Changes to a minibinder against a Dehalococcoides hydrogenase maturation protease

The target was the hydrogenase maturation protease from Dehalococcoides.

Target sequence: MFFNPGDESPKPILVLGTGNILLSDEGAGVRCVERLSRFPVPEDVELYDGGTAAMDLLDVISGREKMFILDAVHGGDEPGMIYRFRPEDIKTQPKIDISFHQMGLMEILNLAKYHDAMPKDIIIYGIQPGSMAPGFELTPAVDKAVNRVVEMMKEELGIK

Starting binder sequence: SIEALAKLVRIAAEPLENLIAKVRKGSEKAREDLEDLVPTAERIAQHYKENAGDSPEAKRLYEWAKNVVEEAKELLRQ

Structure prediction before any mutation:
Amino acid sequence: MFFNPGDESPKPILVLGTGNILLSDEGAGVRCVERLSRFPVPEDVELYDGGTAAMDLLDVISGREKMFILDAVHGGDEPGMIYRFRPEDIKTQPKIDISFHQMGLMEILNLAKYHDAMPKDIIIYGIQPGSMAPGFELTPAVDKAVNRVVEMMKEELGIK
Amino acid sequence: SIEALAKLVRIAAEPLENLIAKVRKGSEKAREDLEDLVPTAERIAQHYKENAGDSPEAKRLYEWAKNVVEEAKELLRQ
Repeated sequence: MFFNPGDESPKPILVLGTGNILLSDEGAGVRCVERLSRFPVPEDVELYDGGTAAMDLLDVISGREKMFILDAVHGGDEPGMIYRFRPEDIKTQPKIDISFHQMGLMEILNLAKYHDAMPKDIIIYGIQPGSMAPGFELTPAVDKAVNRVVEMMKEELGIK
Repeated sequence: SIEALAKLVRIAAEPLENLIAKVRKGSEKAREDLEDLVPTAERIAQHYKENAGDSPEAKRLYEWAKNVVEEAKELLRQ
């Protein structure tokens, strides 16, 4: 799915969930967006299920004032660990890897840099996965972390 | 979609052409930018080759992107 800016202006705040829900904890970011969508979402916020098709996302992220990225992130800690960081922090934290799925999100952000399409402010909420095995279920630790990230997102977005 | 992949290839490779021209004129900033972008463009071109099929249009687009990436890599070795 492609965003077409000629039809209407994008909402200024994007919450993007990425990952593969068919691979257990790999889908944690998408699960965050799914659960967050059950609450009244402010008019200036768009929730987006990016799945694993990161290459299609350049149009989606373009023109945003703020973007939250929710994803499984390998930071070397126990399953369910939650990381909150900005893209520029990745170069100073060599153990973090958020480009696990098909086309890495960092590649899309790099392209955005050279096309004046970067969101002005980007925050990543990463969840350390425990299982990447085929399956729809999150491990218990990651399931709890998804709920915690949803609460953090409600605070970020002003959702009661 | 194959059309989305083709668009992504163009988005990746077109900036390389501009950067190559600037590096040839001596820009250190453009050289840094080229070094930064080349690995991304190469991965995107390879992904396209693996997924876009063998139509004449797909082959032409891949060959163009591959050639731009190789020109960039050769320039960076200088």

All structures and effects on binding described here were computed, and none was measured.

Trial 1 changed leucine 37 to phenylalanine in the binder's second helix and was predicted to boost binding. Leu37 had touched only the target's Tyr114, whereas the larger ring also reached Asn110 and Leu111, probably covering that helical surface more fully. The binder's Leu19 also met Tyr114, and its Thr40 shifted its packing from Leu111 to Asn110. This variant became the running best.

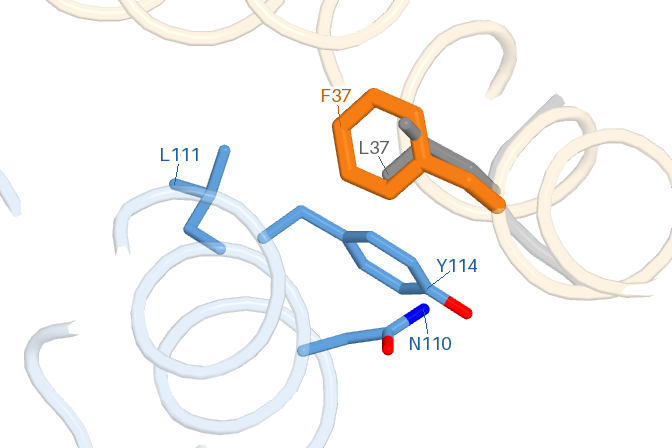
Leucine 37 to phenylalanine, with the old side chain in gray, the new one in orange and the target's Asn110, Leu111 and Tyr114 in blue. Each close-up shows one of several predicted models, with close polar atoms joined by dashes; the text counts only contacts that most of the models share.

Trial 2, leucine 8 to glutamate in the first helix, was predicted to diminish binding sharply. Leu8 had rested against the target's Met103, and with glutamate the binder could not be placed reliably. The likely cause was the cost of burying a charge among nonpolar side chains. Leu8 stayed.

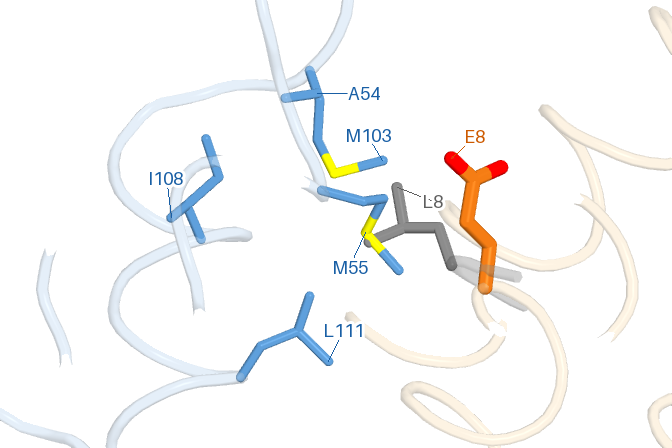
Leucine 8 to glutamate, with the target's Met55, Met103, Ile108 and Leu111.

Trial 3 combined isoleucine 11 to asparagine, proline 15 to asparagine and histidine 47 to tyrosine, and predicted binding was greatly diminished. On the first helix, Ile11 had contacted the target's Leu58 and His115, and Pro15 its Tyr114 and His115. On the second, His47 had lain against the target's Gln102 and Met103, hydrogen bonding to the Gln102 backbone. The variant had no dependable pose and was dropped, with no way to assign the loss to one change.

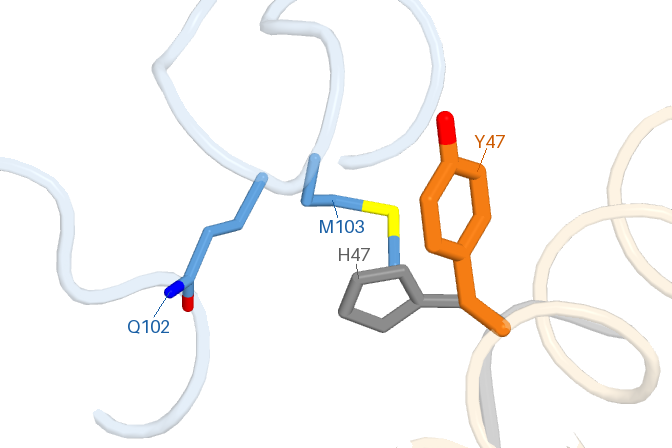
Histidine 47 to tyrosine, laid onto the earlier design's pose beside the target's Gln102 and Met103.

In trial 4, alanine 12 to tryptophan was predicted to diminish binding severely. Ala12, on the first helix, had only grazed the target's Leu111, and no convincing complex emerged with tryptophan. There may have been too little room for so large a ring. Alanine was retained.

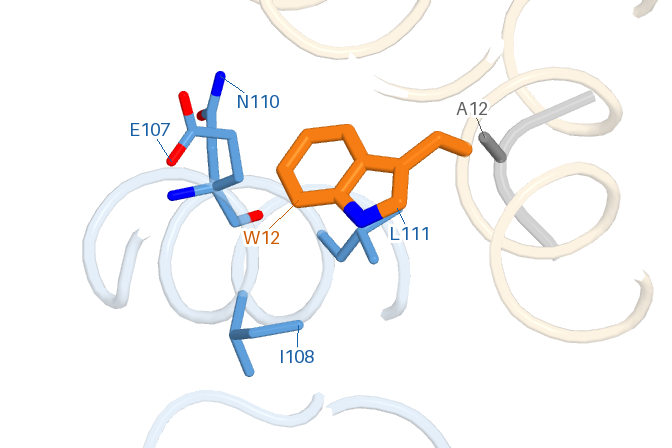
Alanine 12 to tryptophan, laid onto the earlier pose with the target's Glu107, Ile108, Asn110 and Leu111.

Trial 5 changed aspartate 33 to tryptophan on the second helix, which strongly diminished predicted binding. Asp33 had sat against the target's Tyr114. Aromatic rings can stack on tyrosine, but this variant's placement was uncertain, suggesting that the added bulk or the lost charge was poorly tolerated. The change was discarded.

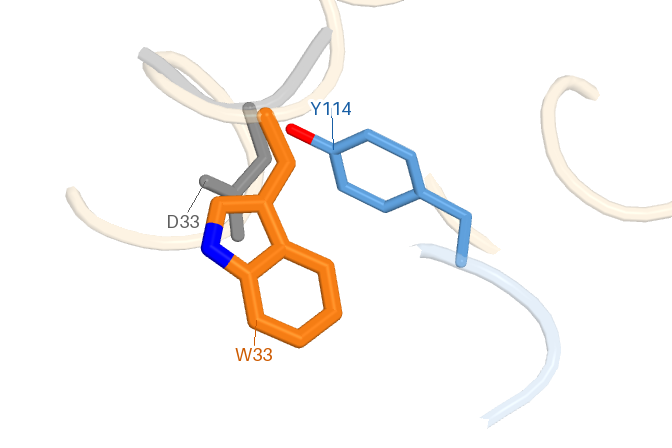
Aspartate 33 to tryptophan, laid onto the earlier pose next to the target's Tyr114.

Trial 6 made three changes, glutamate 14 to arginine, aspartate 33 to asparagine and phenylalanine 37 to arginine, which together were predicted to diminish binding. Glu14, on the first helix, had brushed the target's His115, while Asp33 and Phe37 had both met its Tyr114. The binder adopted a different pose in which none of the new residues held a steady contact. Exchanging a packed ring for a charge was a plausible cause, though it was not tested alone. The running best stood.

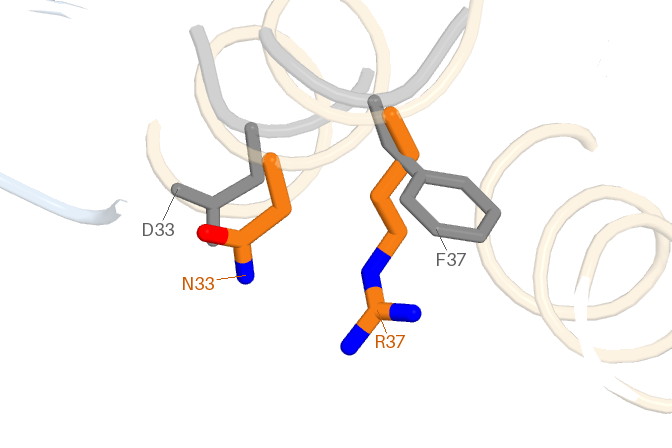
Phenylalanine 37 to arginine and aspartate 33 to asparagine, with the old binder laid onto the new pose.

Trial 7 joined leucine 8 to tyrosine, threonine 40 to valine and histidine 47 to arginine, and the set was predicted to diminish binding greatly. Thr40, on the second helix, had touched the target's Glu107 and hydrogen bonded to its Asn110, while the binder's Leu8 and His47 had both met Met103. Valine lacks threonine's hydroxyl and the other replacements are larger, so either a lost bond or crowding could have mattered. No reliable pose was available to settle this, and none of the changes was kept.

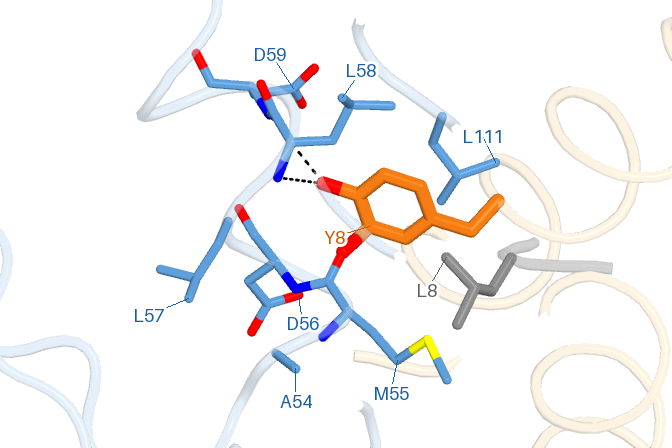
Leucine 8 to tyrosine, with target residues including Met55, Leu58, Asp59 and Leu111.

In trial 8, arginine 43 to leucine on the second helix was predicted to diminish binding. Both side chains lay against the target's Glu107, but only arginine formed a salt bridge with it. Leucine apparently offered nothing to make up for that pairing, and it was not adopted.

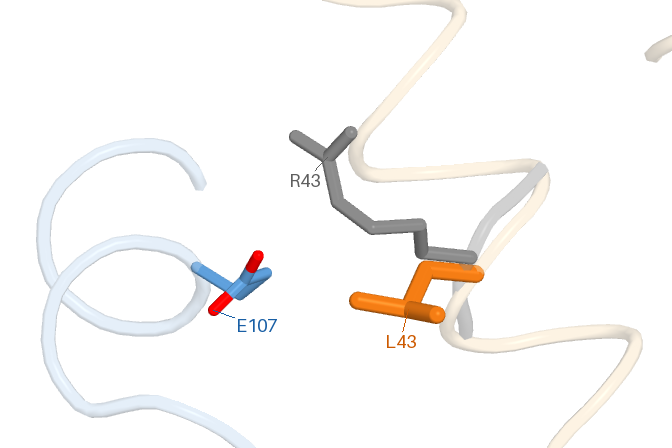
Arginine 43 to leucine, beside the target's Glu107.

Trial 9 paired proline 15 to leucine with arginine 43 to tyrosine and was predicted to boost binding greatly. Leu15 kept proline's contacts with the target's Tyr114 and His115, and may have steadied the first helix, since proline lacks the backbone amide hydrogen that helices use. Tyr43 gave up the salt bridge but still touched the target's Glu107 and extended to its Met55 and Gly104.

Elsewhere, the binder's Leu8 gained the target's Leu58 and Ile108, and Ser1 gained a backbone hydrogen bond to the target's Asp56. The binder's Ala4 and Leu19 lost their contacts, and its Ile11 lost a backbone hydrogen bond to His115. Both changes entered the running best, their separate shares unresolved.

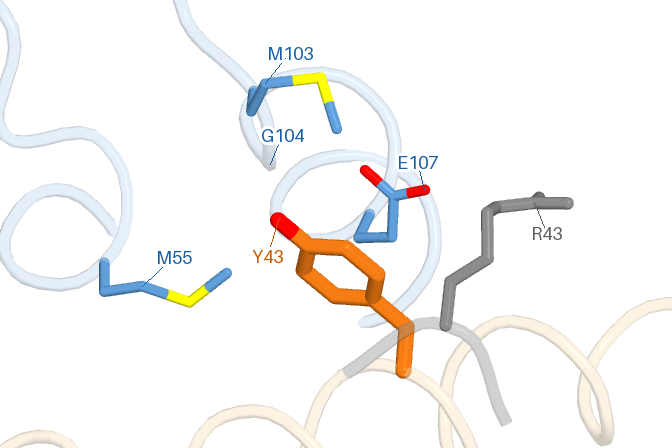
Arginine 43 to tyrosine, with the target's Met55, Met103, Gly104 and Glu107.

Trial 10, tyrosine 43 to alanine, diminished predicted binding. The methyl group scarcely reached the target's Glu107 and missed Met55 and Gly104. New contacts from the binder's Ala4, Ile44 and His47 evidently did not compensate, which suggested that the ring's broad coverage mattered. Tyr43 stayed.

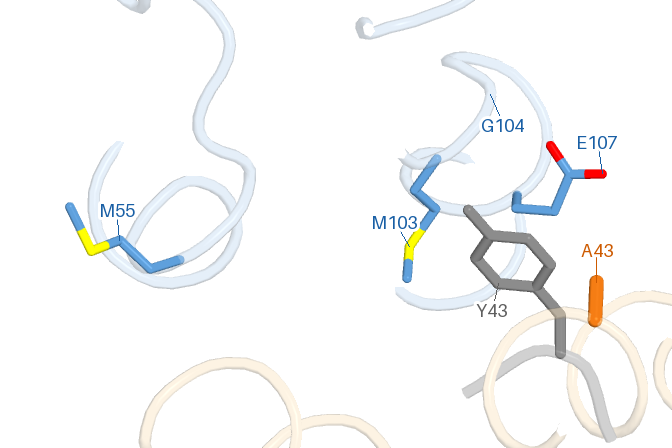
Tyrosine 43 to alanine, with the target's Met55, Met103, Gly104 and Glu107.

Trial 11 changed alanine 12 to threonine and phenylalanine 37 to leucine, and the pair was predicted to diminish binding. Thr12 settled against the target's Leu111, but the binder's positions 37 and 44 both lost that residue, leaving Leu37 with only Tyr114. This agreed with the preference for phenylalanine in trial 1, although threonine's own effect was unknown. Neither change was carried forward.

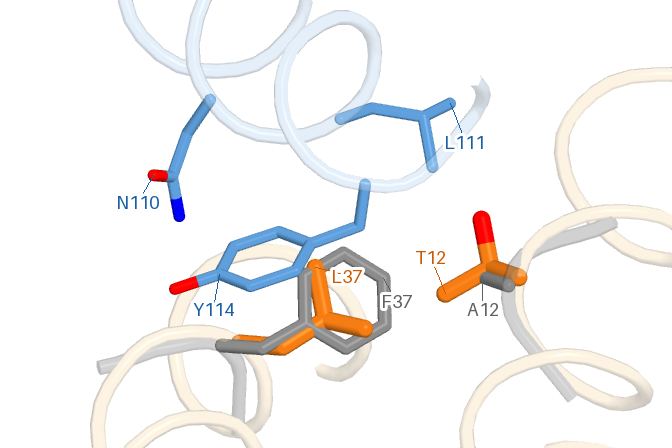
Phenylalanine 37 to leucine and alanine 12 to threonine, with the target's Asn110, Leu111 and Tyr114.

In trial 12, leucine 5 to arginine together with tyrosine 43 to arginine was predicted to diminish binding. Leu5, early in the first helix, had leaned on the target's Met55, whereas Arg5 found no lasting partner. Arg43 restored the salt bridge to the target's Glu107 without reaching Met55 or Gly104. Reduced packing around Met55 was a possible explanation, and both changes were set aside.

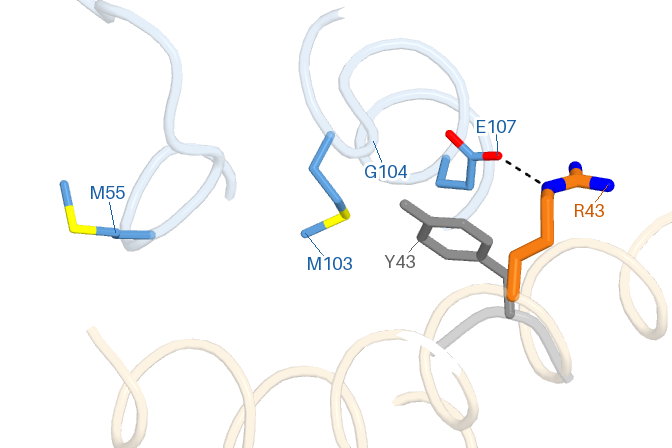
Tyrosine 43 to arginine, with the target's Met55, Met103, Gly104 and Glu107.

Trial 13 changed tyrosine 43 to leucine and was predicted to diminish binding sharply. Leu43 held only the target's Glu107, while the binder's Leu8 and Ile44 lost the target's Ile108 and Leu111, respectively. Nonpolar character alone seemed insufficient here, although the contacts did not clearly explain why leucine cost more than alanine. Tyrosine was kept.

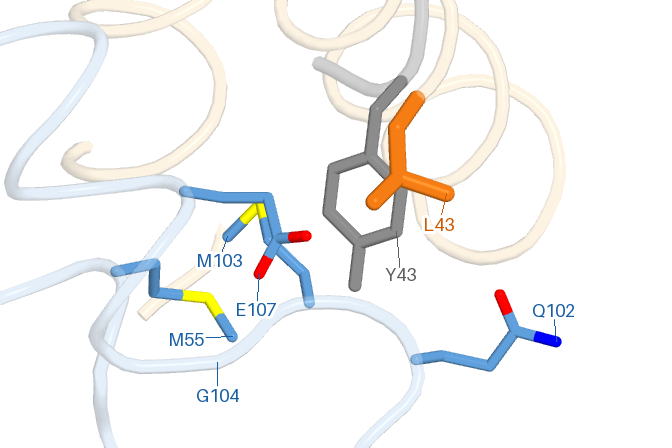
Tyrosine 43 to leucine, with the target's Met55, Gln102, Met103, Gly104 and Glu107.

With isoleucine 11 to lysine in trial 14, predicted binding was greatly diminished. Ile11 had packed against the target's Leu111 and His115. Lysine touched Leu58 and Leu111 but left His115, and the binder's Ile44 came away from Leu111. Lysine's carbon chain could still pack, but its charge probably suited this largely nonpolar patch poorly. The running best was unchanged.

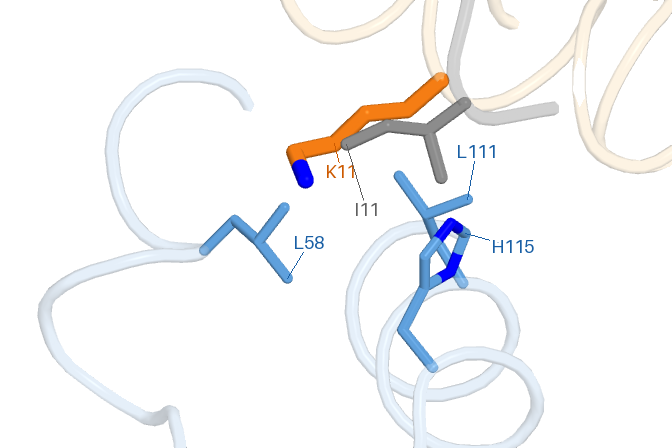
Isoleucine 11 to lysine, among the target's Leu58, Leu111 and His115.

Trial 15, isoleucine 11 to asparagine alone, was predicted to diminish binding severely. Once a short polar amide replaced the side chain lying on the target's Leu111 and His115, no trustworthy pose remained. This change could therefore have been enough to cause the loss in trial 3, though the background differed. Ile11 was retained.

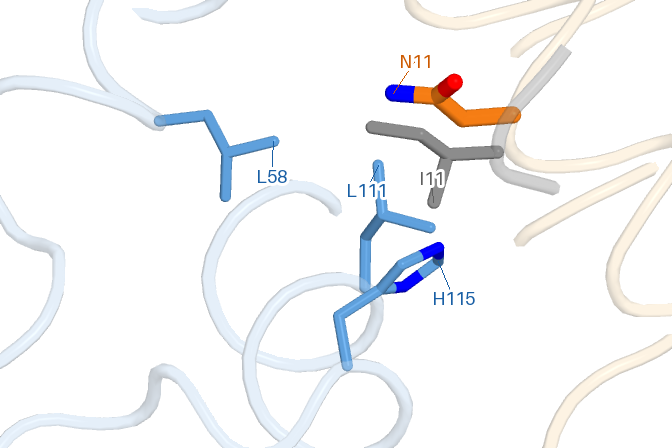
Isoleucine 11 to asparagine, among the target's Leu58, Leu111 and His115.

Trial 16 combined lysine 7 to arginine, leucine 8 to valine and leucine 19 to methionine, all on the first helix, and was predicted to boost binding. Arg7 preserved the salt bridge to the target's Asp59. Val8 kept the target's Leu58, Ile108 and Leu111 but released Met55, which the binder's His47 now touched. Met19 reached the target's Tyr114, where Leu19 had no longer held a steady contact. That flexible side chain may have helped, but no change was isolated. All three passed into the running best.

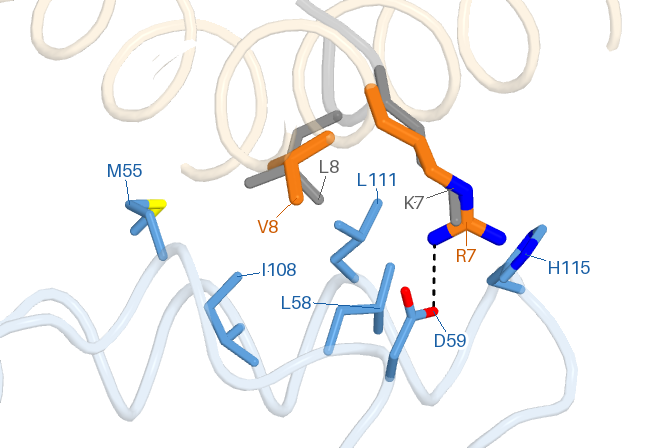
Leucine 8 to valine and lysine 7 to arginine, with target residues including Met55, Leu58, Asp59, Ile108 and Leu111.

In trial 17, leucine 5 to lysine left predicted binding essentially unchanged. Packing against the target's Met55 gave way to a salt bridge with its Asp56, apparently an even exchange. The running best kept Leu5.

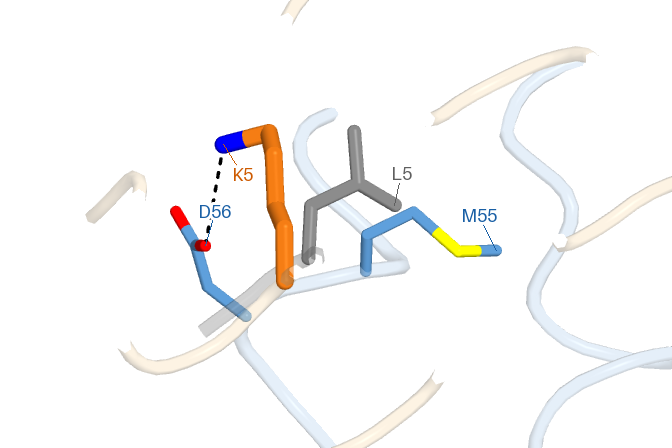
Leucine 5 to lysine, beside the target's Met55 and Asp56.

Trial 18 changed methionine 19 to glutamate and aspartate 33 to alanine, and was predicted to diminish binding greatly. Both original residues had touched the target's Tyr114, one from each binder helix. The binder moved to another pose, in which neither replacement engaged the target consistently. Packing around Tyr114 may thus have helped fix the orientation. The pair was discarded.

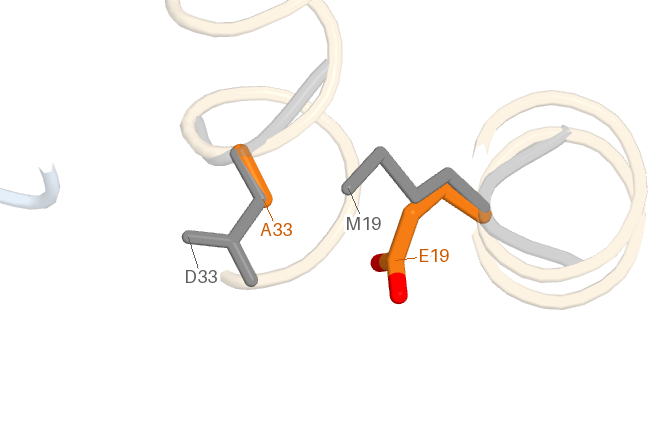
Methionine 19 to glutamate and aspartate 33 to alanine, with the old binder laid onto the new pose.

Trial 19 brought together arginine 7 to glutamate, valine 8 to alanine and isoleucine 11 to glutamine, which strongly diminished predicted binding. The variant could not be positioned with confidence. Judging from the old contacts, Glu7 would have faced a like charge at the target's Asp59, Ala8 would have covered less of its Leu58, Ile108 and Leu111, and Gln11 would have put a polar group against Leu111. These effects could not be separated, and the set was dropped.

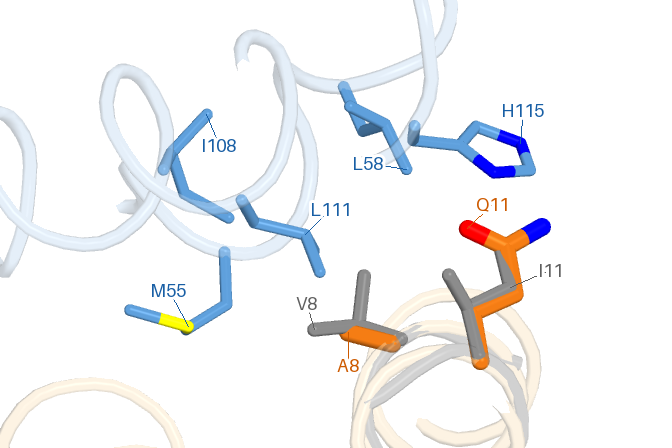
Valine 8 to alanine and isoleucine 11 to glutamine, laid onto the earlier pose with the target's Met55, Leu58, Ile108, Leu111 and His115.

The best design overall came from trial 16 and differed from the start by Arg7, Val8, Leu15, Met19, Phe37 and Tyr43. Together these changes were predicted to boost binding greatly, and the interface was modelled with confidence.

Final binder sequence: SIEALARVVRIAAELLENMIAKVRKGSEKAREDLEDFVPTAEYIAQHYKENAGDSPEAKRLYEWAKNVVEEAKELLRQ

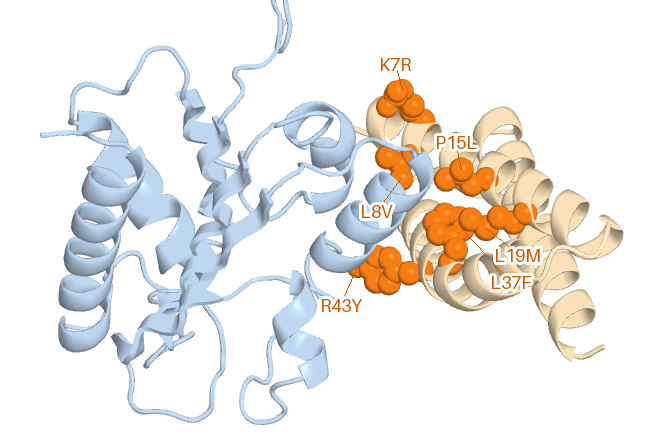
The whole final complex, with the target in pale blue, the binder in pale orange and the side chains that differ from the start as orange spheres.

The predictions favored a binder that covered the target's Leu58, Ile108, Leu111 and His115 with aliphatic side chains, namely leucine or valine at position 8 and isoleucine at 11. They also favored aromatic rings on the second helix, with Phe37 spanning the target's Leu111 and Tyr114, and Tyr43 spanning its Met55, Gly104 and Glu107. The best design further surrounded Tyr114 with its own Leu15, Met19, Asp33 and Asp36, although the individual worth of these was not established.

The favored polar contacts were a positive residue at binder position 7 facing the target's Asp59, Asp36 pairing with the target's Lys113, and Thr40 hydrogen bonding to the target's Asn110. Binder position 5 accepted either leucine or lysine. The predictions argued against a negative charge at 8, charged or polar residues at 11, tryptophan at 12 or 33, and smaller aliphatic side chains in place of the rings at 37 and 43.